User: The target is a PemK/MazF family toxin of a type II toxin-antitoxin system from Bacteroidota: MKVQQKDIIELNYELPNGRFKAHPALVISNSNVLETEDIFYAVMISSNPMNEEFNFELENSMLTKPLSKKSFIKCQLIQSYTADEVVSKISSLNQMTFEKVLKKIFETVFKAI

The starting design is a 68-residue minibinder: SKERLKEMVKELNRLSQRLAEEVSQGKITLEEAKQRLREFVERWPDVPFPEFQLRLYYYFLKYGKSLL

The predicted pose of the binder on its target:
């Protein structure tokens, strides 16, 4: 499935017990990367508020479609994924919110301190 | 090849999820889990920027429990 930057997608994972679980994530790779290869970077989203210092809280006004649960972007949890791990697109961030999220990701993981 | 690299990414994600669960349960230490991830990546010589990628997955080993 083709994804775009700022998409909120469901990623399908096989658990150790053989069951599958879908988990939401925010696509952060830009169109240049996405047009070149099927591997992209995404940041995990969860309803679990743990490690609140790394969380970006999502509000309905930030989204094209509301999420089913109160959700947080886990700004420390960046991973690479393949396009065939994508189950569906469920929402997207507006540009202003996405820029704020990128700033928090930078401050959380990449900024030298 | 592209197909080999995509399969490696899928297996790396699956392994990291299992290892994070085992760390959270106290079955293995975080350092042991990191070593297992490093060994996996080393078996895939075509991984671009392997130390950078390992660093990102180390965050998942430590904090991935928050996804549960």
């Amino acid at each position: 499935m083709k994804v775009q930057q700022k998409d909120i997608i469901e990623l399908n994972y096989e658990l150790p017990n053989g069951r599958f679980k879908a988990h939401p994530a925010l696509v952060i790779s830009n169109s240049n990367v996405l047009e070149t290869e099927d591997i992209f970077y995404a940041v995990m989203i969860s309803s679990n508020p743990m490690n609140e210092e790394f969380n970006f809280e999502l509000e309905n006004s930030m989204l094209t479609k509301p999420l089913s649960k109160k959700s947080f972007i886990k700004c420390q949890l960046i991973q690479s994924y393949t396009a065939d791990e994508v189950v569906s697109k469920i929402s997207s961030l507006n540009q202003m919110t996405f820029e704020k999220v990128l700033k928090k990701i930078f401050e959380t993981v990449f900024k030298a301190i | 090849s592209k197909e080999r690299l995509k399969e490696m990414v899928k297996e790396l994600n699956r392994l990291s999820q299992r290892l994070a669960e085992e760390v959270s349960q106290g079955k293995i230490t975080l350092e042991e889990a990191k070593q297992r991830l490093r060994e996996f990546v080393e078996r895939w010589p075509d991984v671009p920027f392997p130390e950078f990628q390992l660093r990102l997955y180390y965050y998942f080993l430590k904090y991935g429990k928050s996804l549960l």

Where does it sit?

Model: Binder helix 1 lies against target Asp38, Ile39 and the stretch from Ser80 to Asp84. Helix 3 covers a largely hydrophobic surface that includes target Met44, Phe54, Leu77, Ile78 and Phe110. All structures and binding changes here are computed predictions, not lab measurements.

User: Binder Leu67 rests against target His23, Met44 and Leu77. Does Leu67Pro weaken binding?

Model: Yes, it is predicted to, and no reliable pose emerges. Proline probably distorts the end of helix 3 while removing leucine's hydrophobic reach. The starting design remains the baseline.

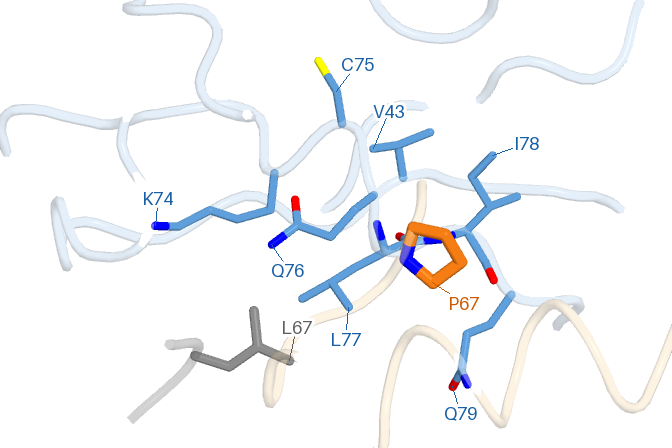
Leu67Pro laid onto the earlier pose, with the old side chain gray, the new one orange, and target residues including Lys74, Gln76 and Leu77 blue. Here and below, any dashes link polar atoms that lie close in one sampled model; some don't hold up in repeat predictions, and the text doesn't count them.

User: Binder Asn13 hydrogen-bonds to the backbone of target Ser80. Would Asn13Leu make the binder better?

Model: Probably not; it looks worse. Its placement is uncertain, but leucine cannot form that bond and may leave a backbone group on the target strand without a partner.

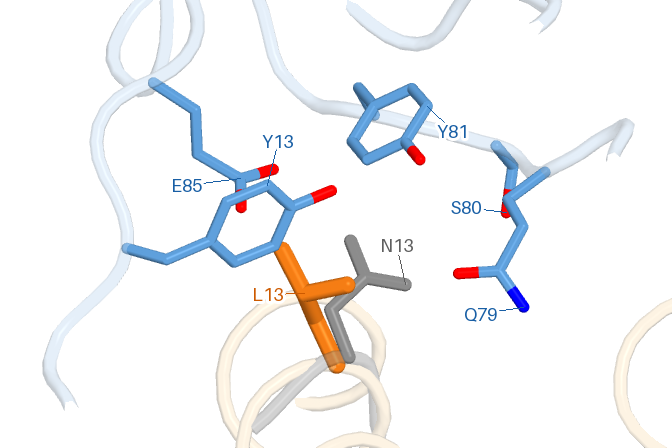
Asn13Leu laid onto the earlier pose, near target Gln79, Ser80 and Tyr81.

User: Binder Phe52 packs against target Tyr41 and Phe110, while Ser16 and Gln53 graze target Gln79 and Ser80, respectively. Is Ser16Gln/Phe52Trp/Gln53Arg predicted to strengthen or weaken binding?

Model: Neither; predicted binding stays about the same. Arg53 hydrogen-bonds to target Tyr41 and Ser80, but Trp52 and Gln16 make only glancing contact. Gains and losses may cancel, and the mutations are not kept.

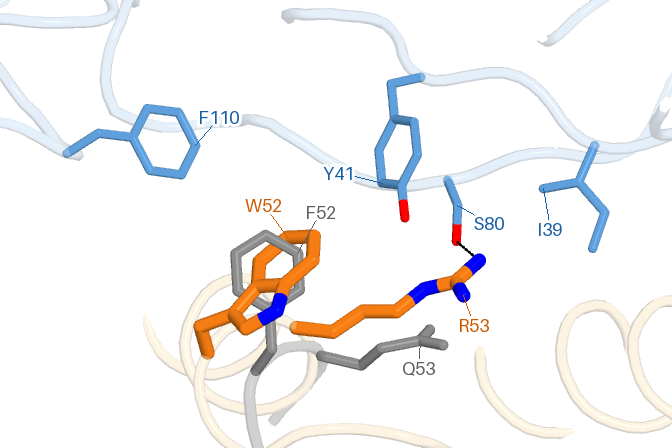
Gln53Arg and Phe52Trp with target Ile39, Tyr41, Ser80 and Phe110.

User: Binder Lys10 forms a salt bridge with target Asp84, Gln17 touches target Tyr13, and Leu56 meets target Tyr41 and Ile78. Does Lys10Tyr/Gln17Ser/Leu56Val improve recognition of the target?

Model: No, predicted recognition worsens, with no dependable structure to inspect. The shorter side chains at 17 and 56 may lose packing, but this mutant cannot separate the three effects.

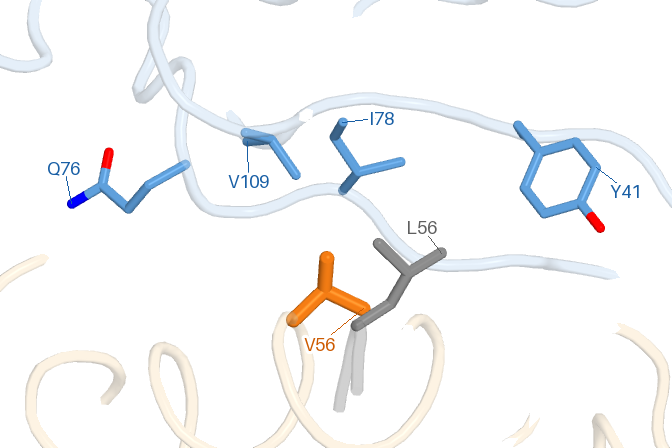
Leu56Val with target Tyr41, Gln76, Ile78 and Val109.

User: Does Lys10Tyr alone, replacing the partner of target Asp84, weaken binding?

Model: No, predicted binding looks unaffected, and the baseline stays. Tyr10 leans on target Glu85 instead. The salt bridge seems replaceable, which points to Gln17Ser, Leu56Val or the combination as the previous mutant's problem.

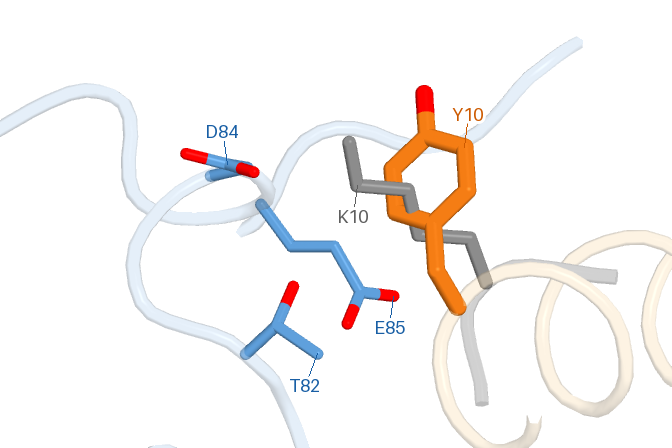
Lys10Tyr with target Thr82, Asp84 and Glu85.

User: Would Leu67Phe, at the contact with target His23, Met44 and Leu77, make the binder better?

Model: Probably not; it looks worse and cannot be placed reliably. Phenylalanine is also hydrophobic, so the difficulty may be fitting its larger, flat ring.

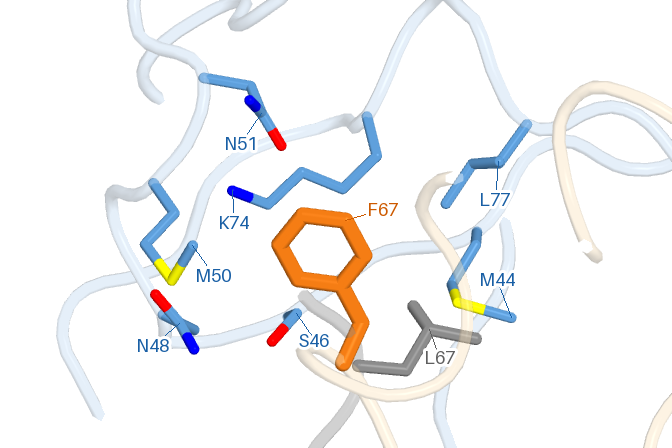
Leu67Phe with target Met44, Ser46, Lys74 and Leu77.

User: Binder Lys6 lies against target Thr82 and forms a salt bridge with target Asp38. Is Lys6Asn predicted to strengthen or weaken binding?

Model: Predicted to weaken it. The pose is unresolved, but a short, neutral asparagine would plausibly give up both the packing and the charge pairing.

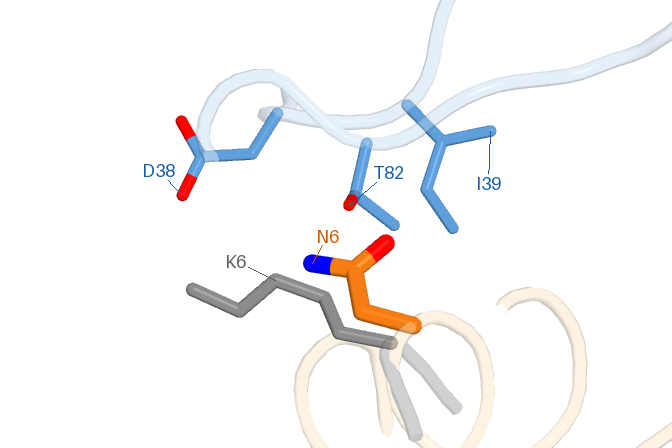
Lys6Asn laid onto the earlier pose, near target Asp38, Ile39 and Thr82.

User: Leu68, at the binder's C-terminus, just brushes target Asn48. Does Leu68Gln improve recognition?

Model: Yes, predicted recognition improves, and this becomes the baseline. The backbone of Gln68 hydrogen-bonds to target Asn48. Binder Phe60 gains packing with target Met44 and Ile78, and Ser66 with target Met50, though some packing on target Tyr41 and Tyr81 is lost. A polar terminus may let helix 3 settle differently.

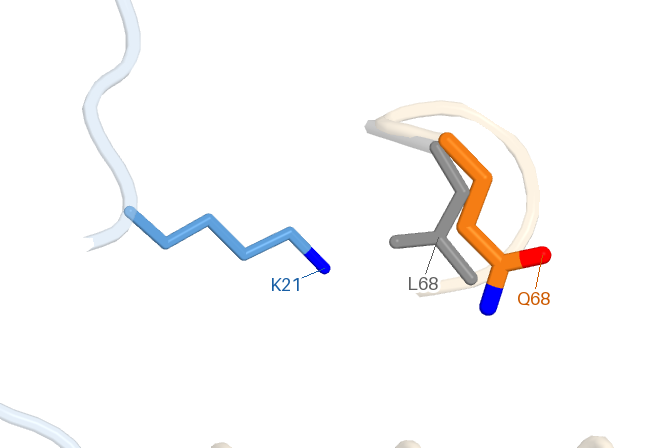
Leu68Gln with target Lys21.

User: Binder Gln17 sits against target Tyr13. Does Gln17Arg weaken binding?

Model: No, modelled binding looks unaffected. Arg17 keeps that contact and bonds to the backbone of target Glu14, but binder Asn13 and Tyr57 lose hydrogen bonds, perhaps offsetting the gain. Gln17 stays.

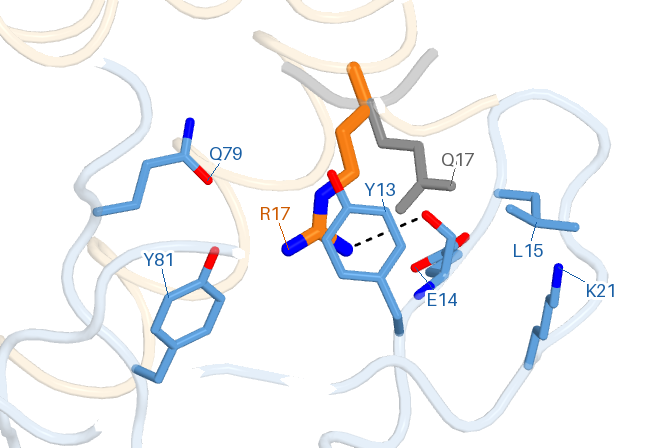
Gln17Arg with target Tyr13, Glu14 and Leu15.

User: In this baseline, binder Leu56 contacts target Phe110. Would Leu56Asn make the binder better?

Model: Probably not; it looks far worse, with no convincing pose. Asparagine is close to leucine in size, so the likely cost is putting a polar amide against a hydrophobic patch.

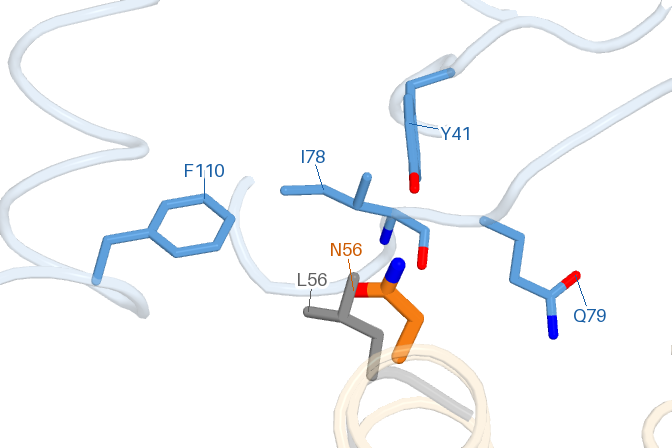
Leu56Asn laid onto the earlier pose, near target Tyr41, Ile78 and Phe110.

User: Binder Gln68 bonds through its backbone to target Asn48. Is Gln68Asn predicted to strengthen or weaken binding?

Model: Neither; predicted binding is about the same. Asn68 makes the same backbone bond, which presumably does not depend on the length of the amide side chain. The baseline keeps Gln68.

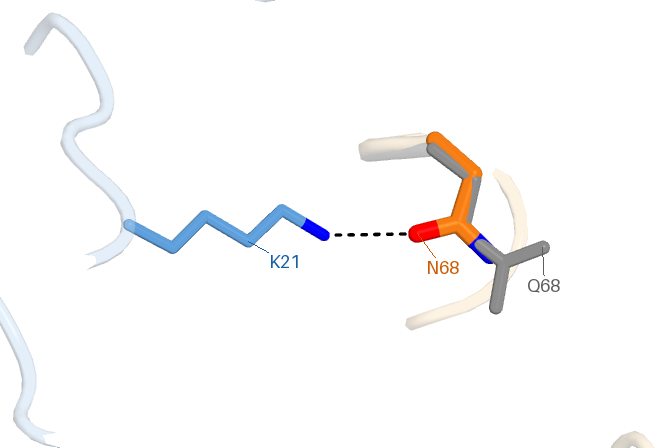
Gln68Asn with target Lys21.

User: Binder Tyr63 nestles against target Asn51, Phe54 and Gln76. Does Tyr63Ser improve recognition?

Model: No, predicted recognition worsens greatly, and the binder's position becomes uncertain. Serine retains a hydroxyl but is probably much too small to cover the surface under the ring.

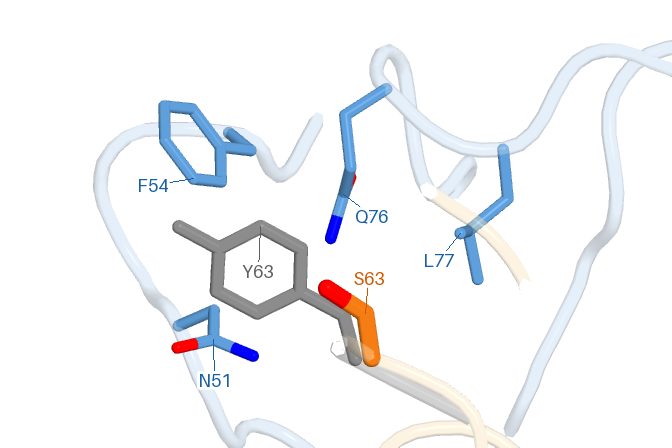
Tyr63Ser with target Asn51, Phe54, Gln76 and Leu77.

User: Binder Tyr57 touches target Gln79 and bonds to Ser80, and binder Tyr59 lies on target Gln76 and Val109. Binder Ser66 touches target Met50, its backbone bonding to target Ser46. Does Tyr57Gln/Tyr59Asn/Ser66Asp weaken binding?

Model: No, it is predicted to strengthen it, and all three mutations enter the baseline. Gln57 hydrogen-bonds to target Gln79, and Asn59 to the backbone of target Gln76. Asp66 keeps serine's contacts, adding hydrogen bonds to target Asn51 and Gln76 and a salt bridge with target Lys74. These side chains seem to suit the polar groups around the hydrophobic patch, though none can be credited alone.

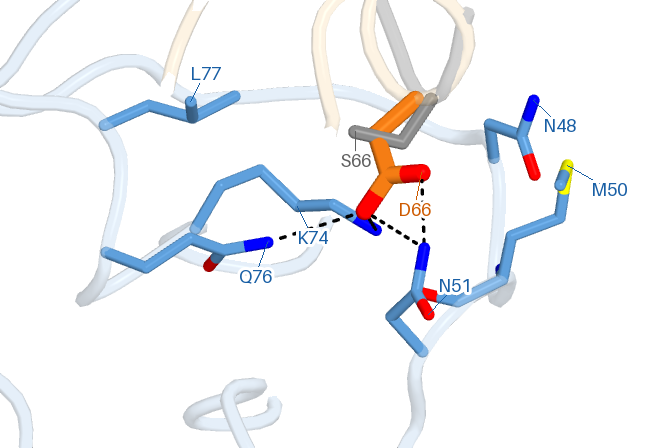
Ser66Asp with target Met50, Asn51, Lys74 and Gln76.

User: Binder Lys10 and Arg14 form salt bridges with target Asp84 and Glu14, respectively, and Leu67 sits among target Tyr13, His23, Met44 and Leu77. Would Lys10Ile/Arg14Lys/Leu67Ile make the binder better?

Model: Probably not; it looks far worse. Both positions lose their salt bridges, although binder Lys6 picks up target Asp84. Ile67 touches target His23, Met44 and Ser46 but no longer Tyr13 or Leu77. Lost charge pairing, isoleucine's different branching, or both could be responsible.

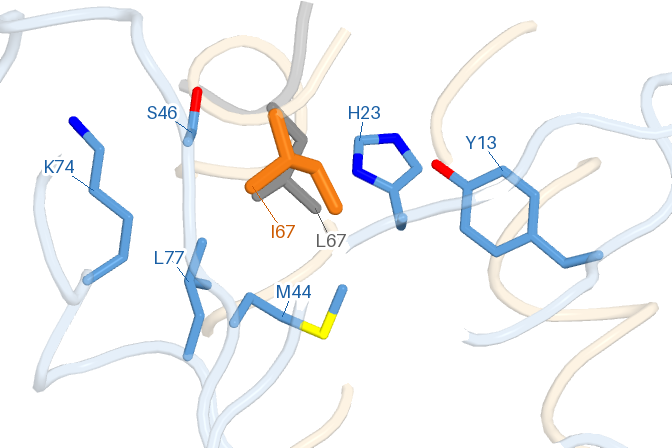
Leu67Ile with target Tyr13, His23, Met44 and Leu77.

User: Binder Asp66 pairs with target Lys74 and bonds to target Ser46, Asn51 and Gln76. Is Asp66Gln predicted to strengthen or weaken binding?

Model: Predicted to strengthen it, so Gln66 joins the baseline. It hydrogen-bonds to target Asn51 and Lys74 and packs against target Asn48 and Met50. Farther away, binder Gln53 gains bonds to target Tyr41 and Ser80. Reach and hydrogen bonding may matter more at 66 than negative charge.

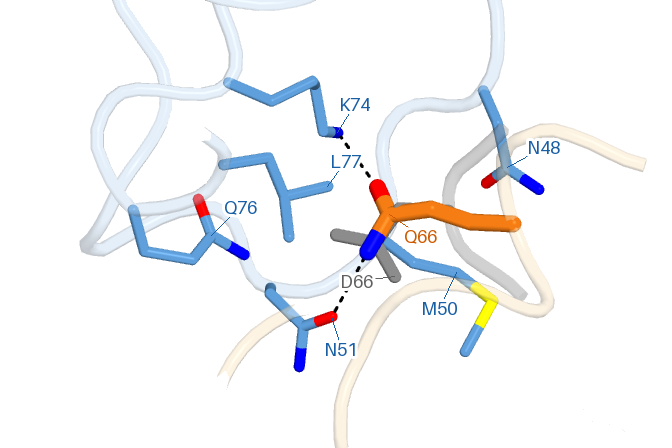
Asp66Gln with target Asn48, Met50, Asn51 and Lys74.

User: Binder Phe60 contacts target Met44, Leu77, Ile78 and Gln79. Does Phe60Tyr improve recognition?

Model: No, predicted recognition is far worse. Tyr60 only skims target Tyr13, Leu77 and Gln79, and binder Gln53 loses its bonds to the target. The added hydroxyl probably fits poorly in this mostly nonpolar spot and displaces the ring.

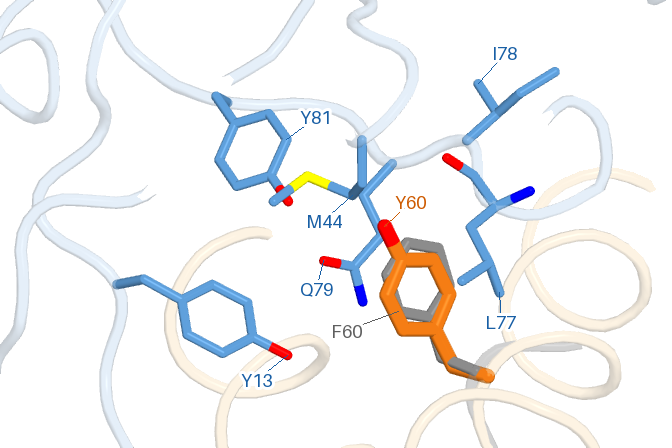
Phe60Tyr with target Met44, Leu77, Ile78 and Gln79.

User: Binder Leu56 now lies against target Ile78, Val109 and Phe110. Does Leu56Asn weaken binding on this baseline?

Model: Yes, the predicted loss is again large, with no trustworthy pose. The added polar contacts elsewhere apparently cannot replace hydrophobic packing here.

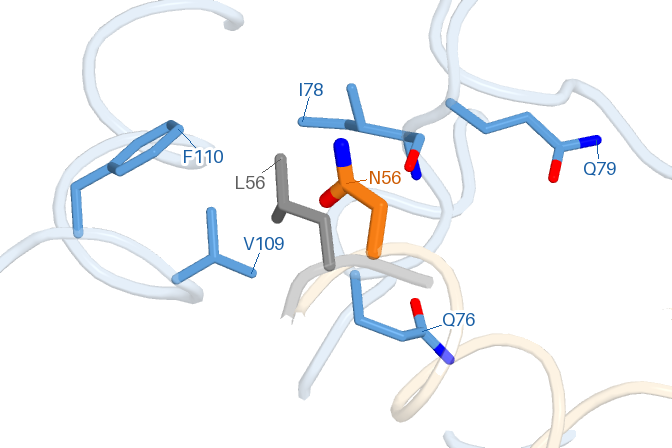
Leu56Asn laid onto the earlier pose, near target Ile78, Val109 and Phe110.

User: Binder Leu67 still touches target Tyr13, His23, Met44 and Leu77, and its backbone bonds to target Lys21 and His23. Would Leu67Val make the binder better?

Model: Probably not; it looks far worse. Val67 instead rests on target Lys74, its backbone bonding to target Ser46. Valine seems too short to fill leucine's place, and its branching near the backbone may also disfavor the helix.

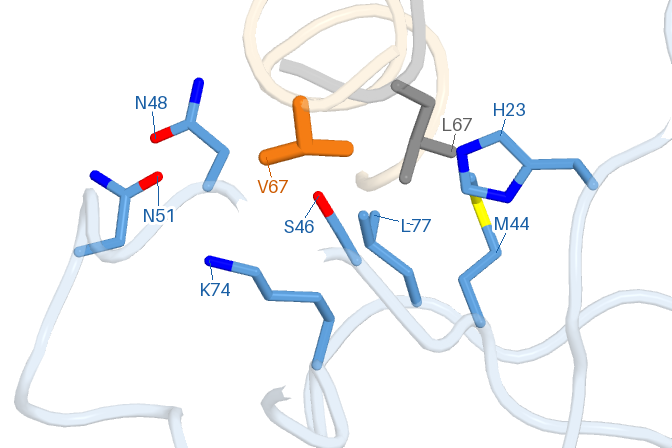
Leu67Val with target His23, Met44, Ser46 and Lys74.

User: Which design is best overall?

Model: The one carrying Tyr57Gln/Tyr59Asn/Ser66Gln/Leu68Gln, which has a confidently modelled interface and is predicted to bind far better than the start: SKERLKEMVKELNRLSQRLAEEVSQGKITLEEAKQRLREFVERWPDVPFPEFQLRLQYNFLKYGKQLQ

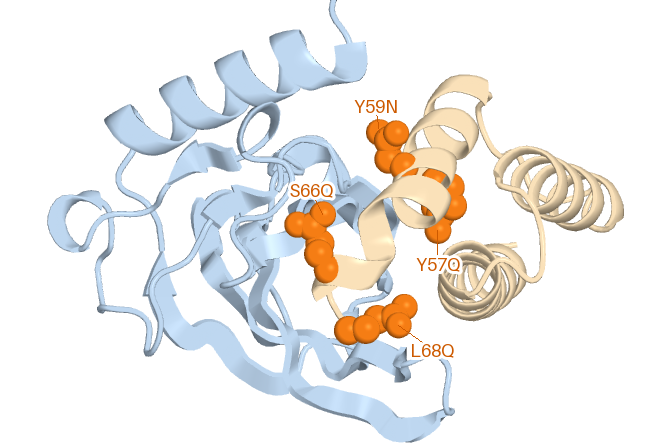
The whole final complex, with the target pale blue, the binder pale orange, and side chains that differ from the start as orange spheres.

User: What does this target want from a binder?

Model: The predictions favor a hydrophobic stripe along binder helix 3: Leu56 against target Ile78, Val109 and Phe110; Phe60 against target Met44, Leu77 and Ile78; Tyr63 against target Phe54; and Leu67 against target His23, Met44 and Leu77. They disfavor a polar amide at 56, an added hydroxyl at 60 and a small residue at 63. At 67, proline, phenylalanine and valine all fall short of leucine, as does a combined mutant containing isoleucine.

Around that stripe, they favor polar side chains: glutamine at 66 for target Asn51 and Lys74, glutamine or asparagine at 68, and amides at 57 and 59, though those two are supported only as part of a group. On helix 1, they favor keeping Lys6 beside target Asp38 and Asn13 bonded to the backbone of target Ser80, while positions 10 and 17 tolerate some change. Extra hydrogen bonds do not guarantee a predicted gain when other contacts are lost in exchange.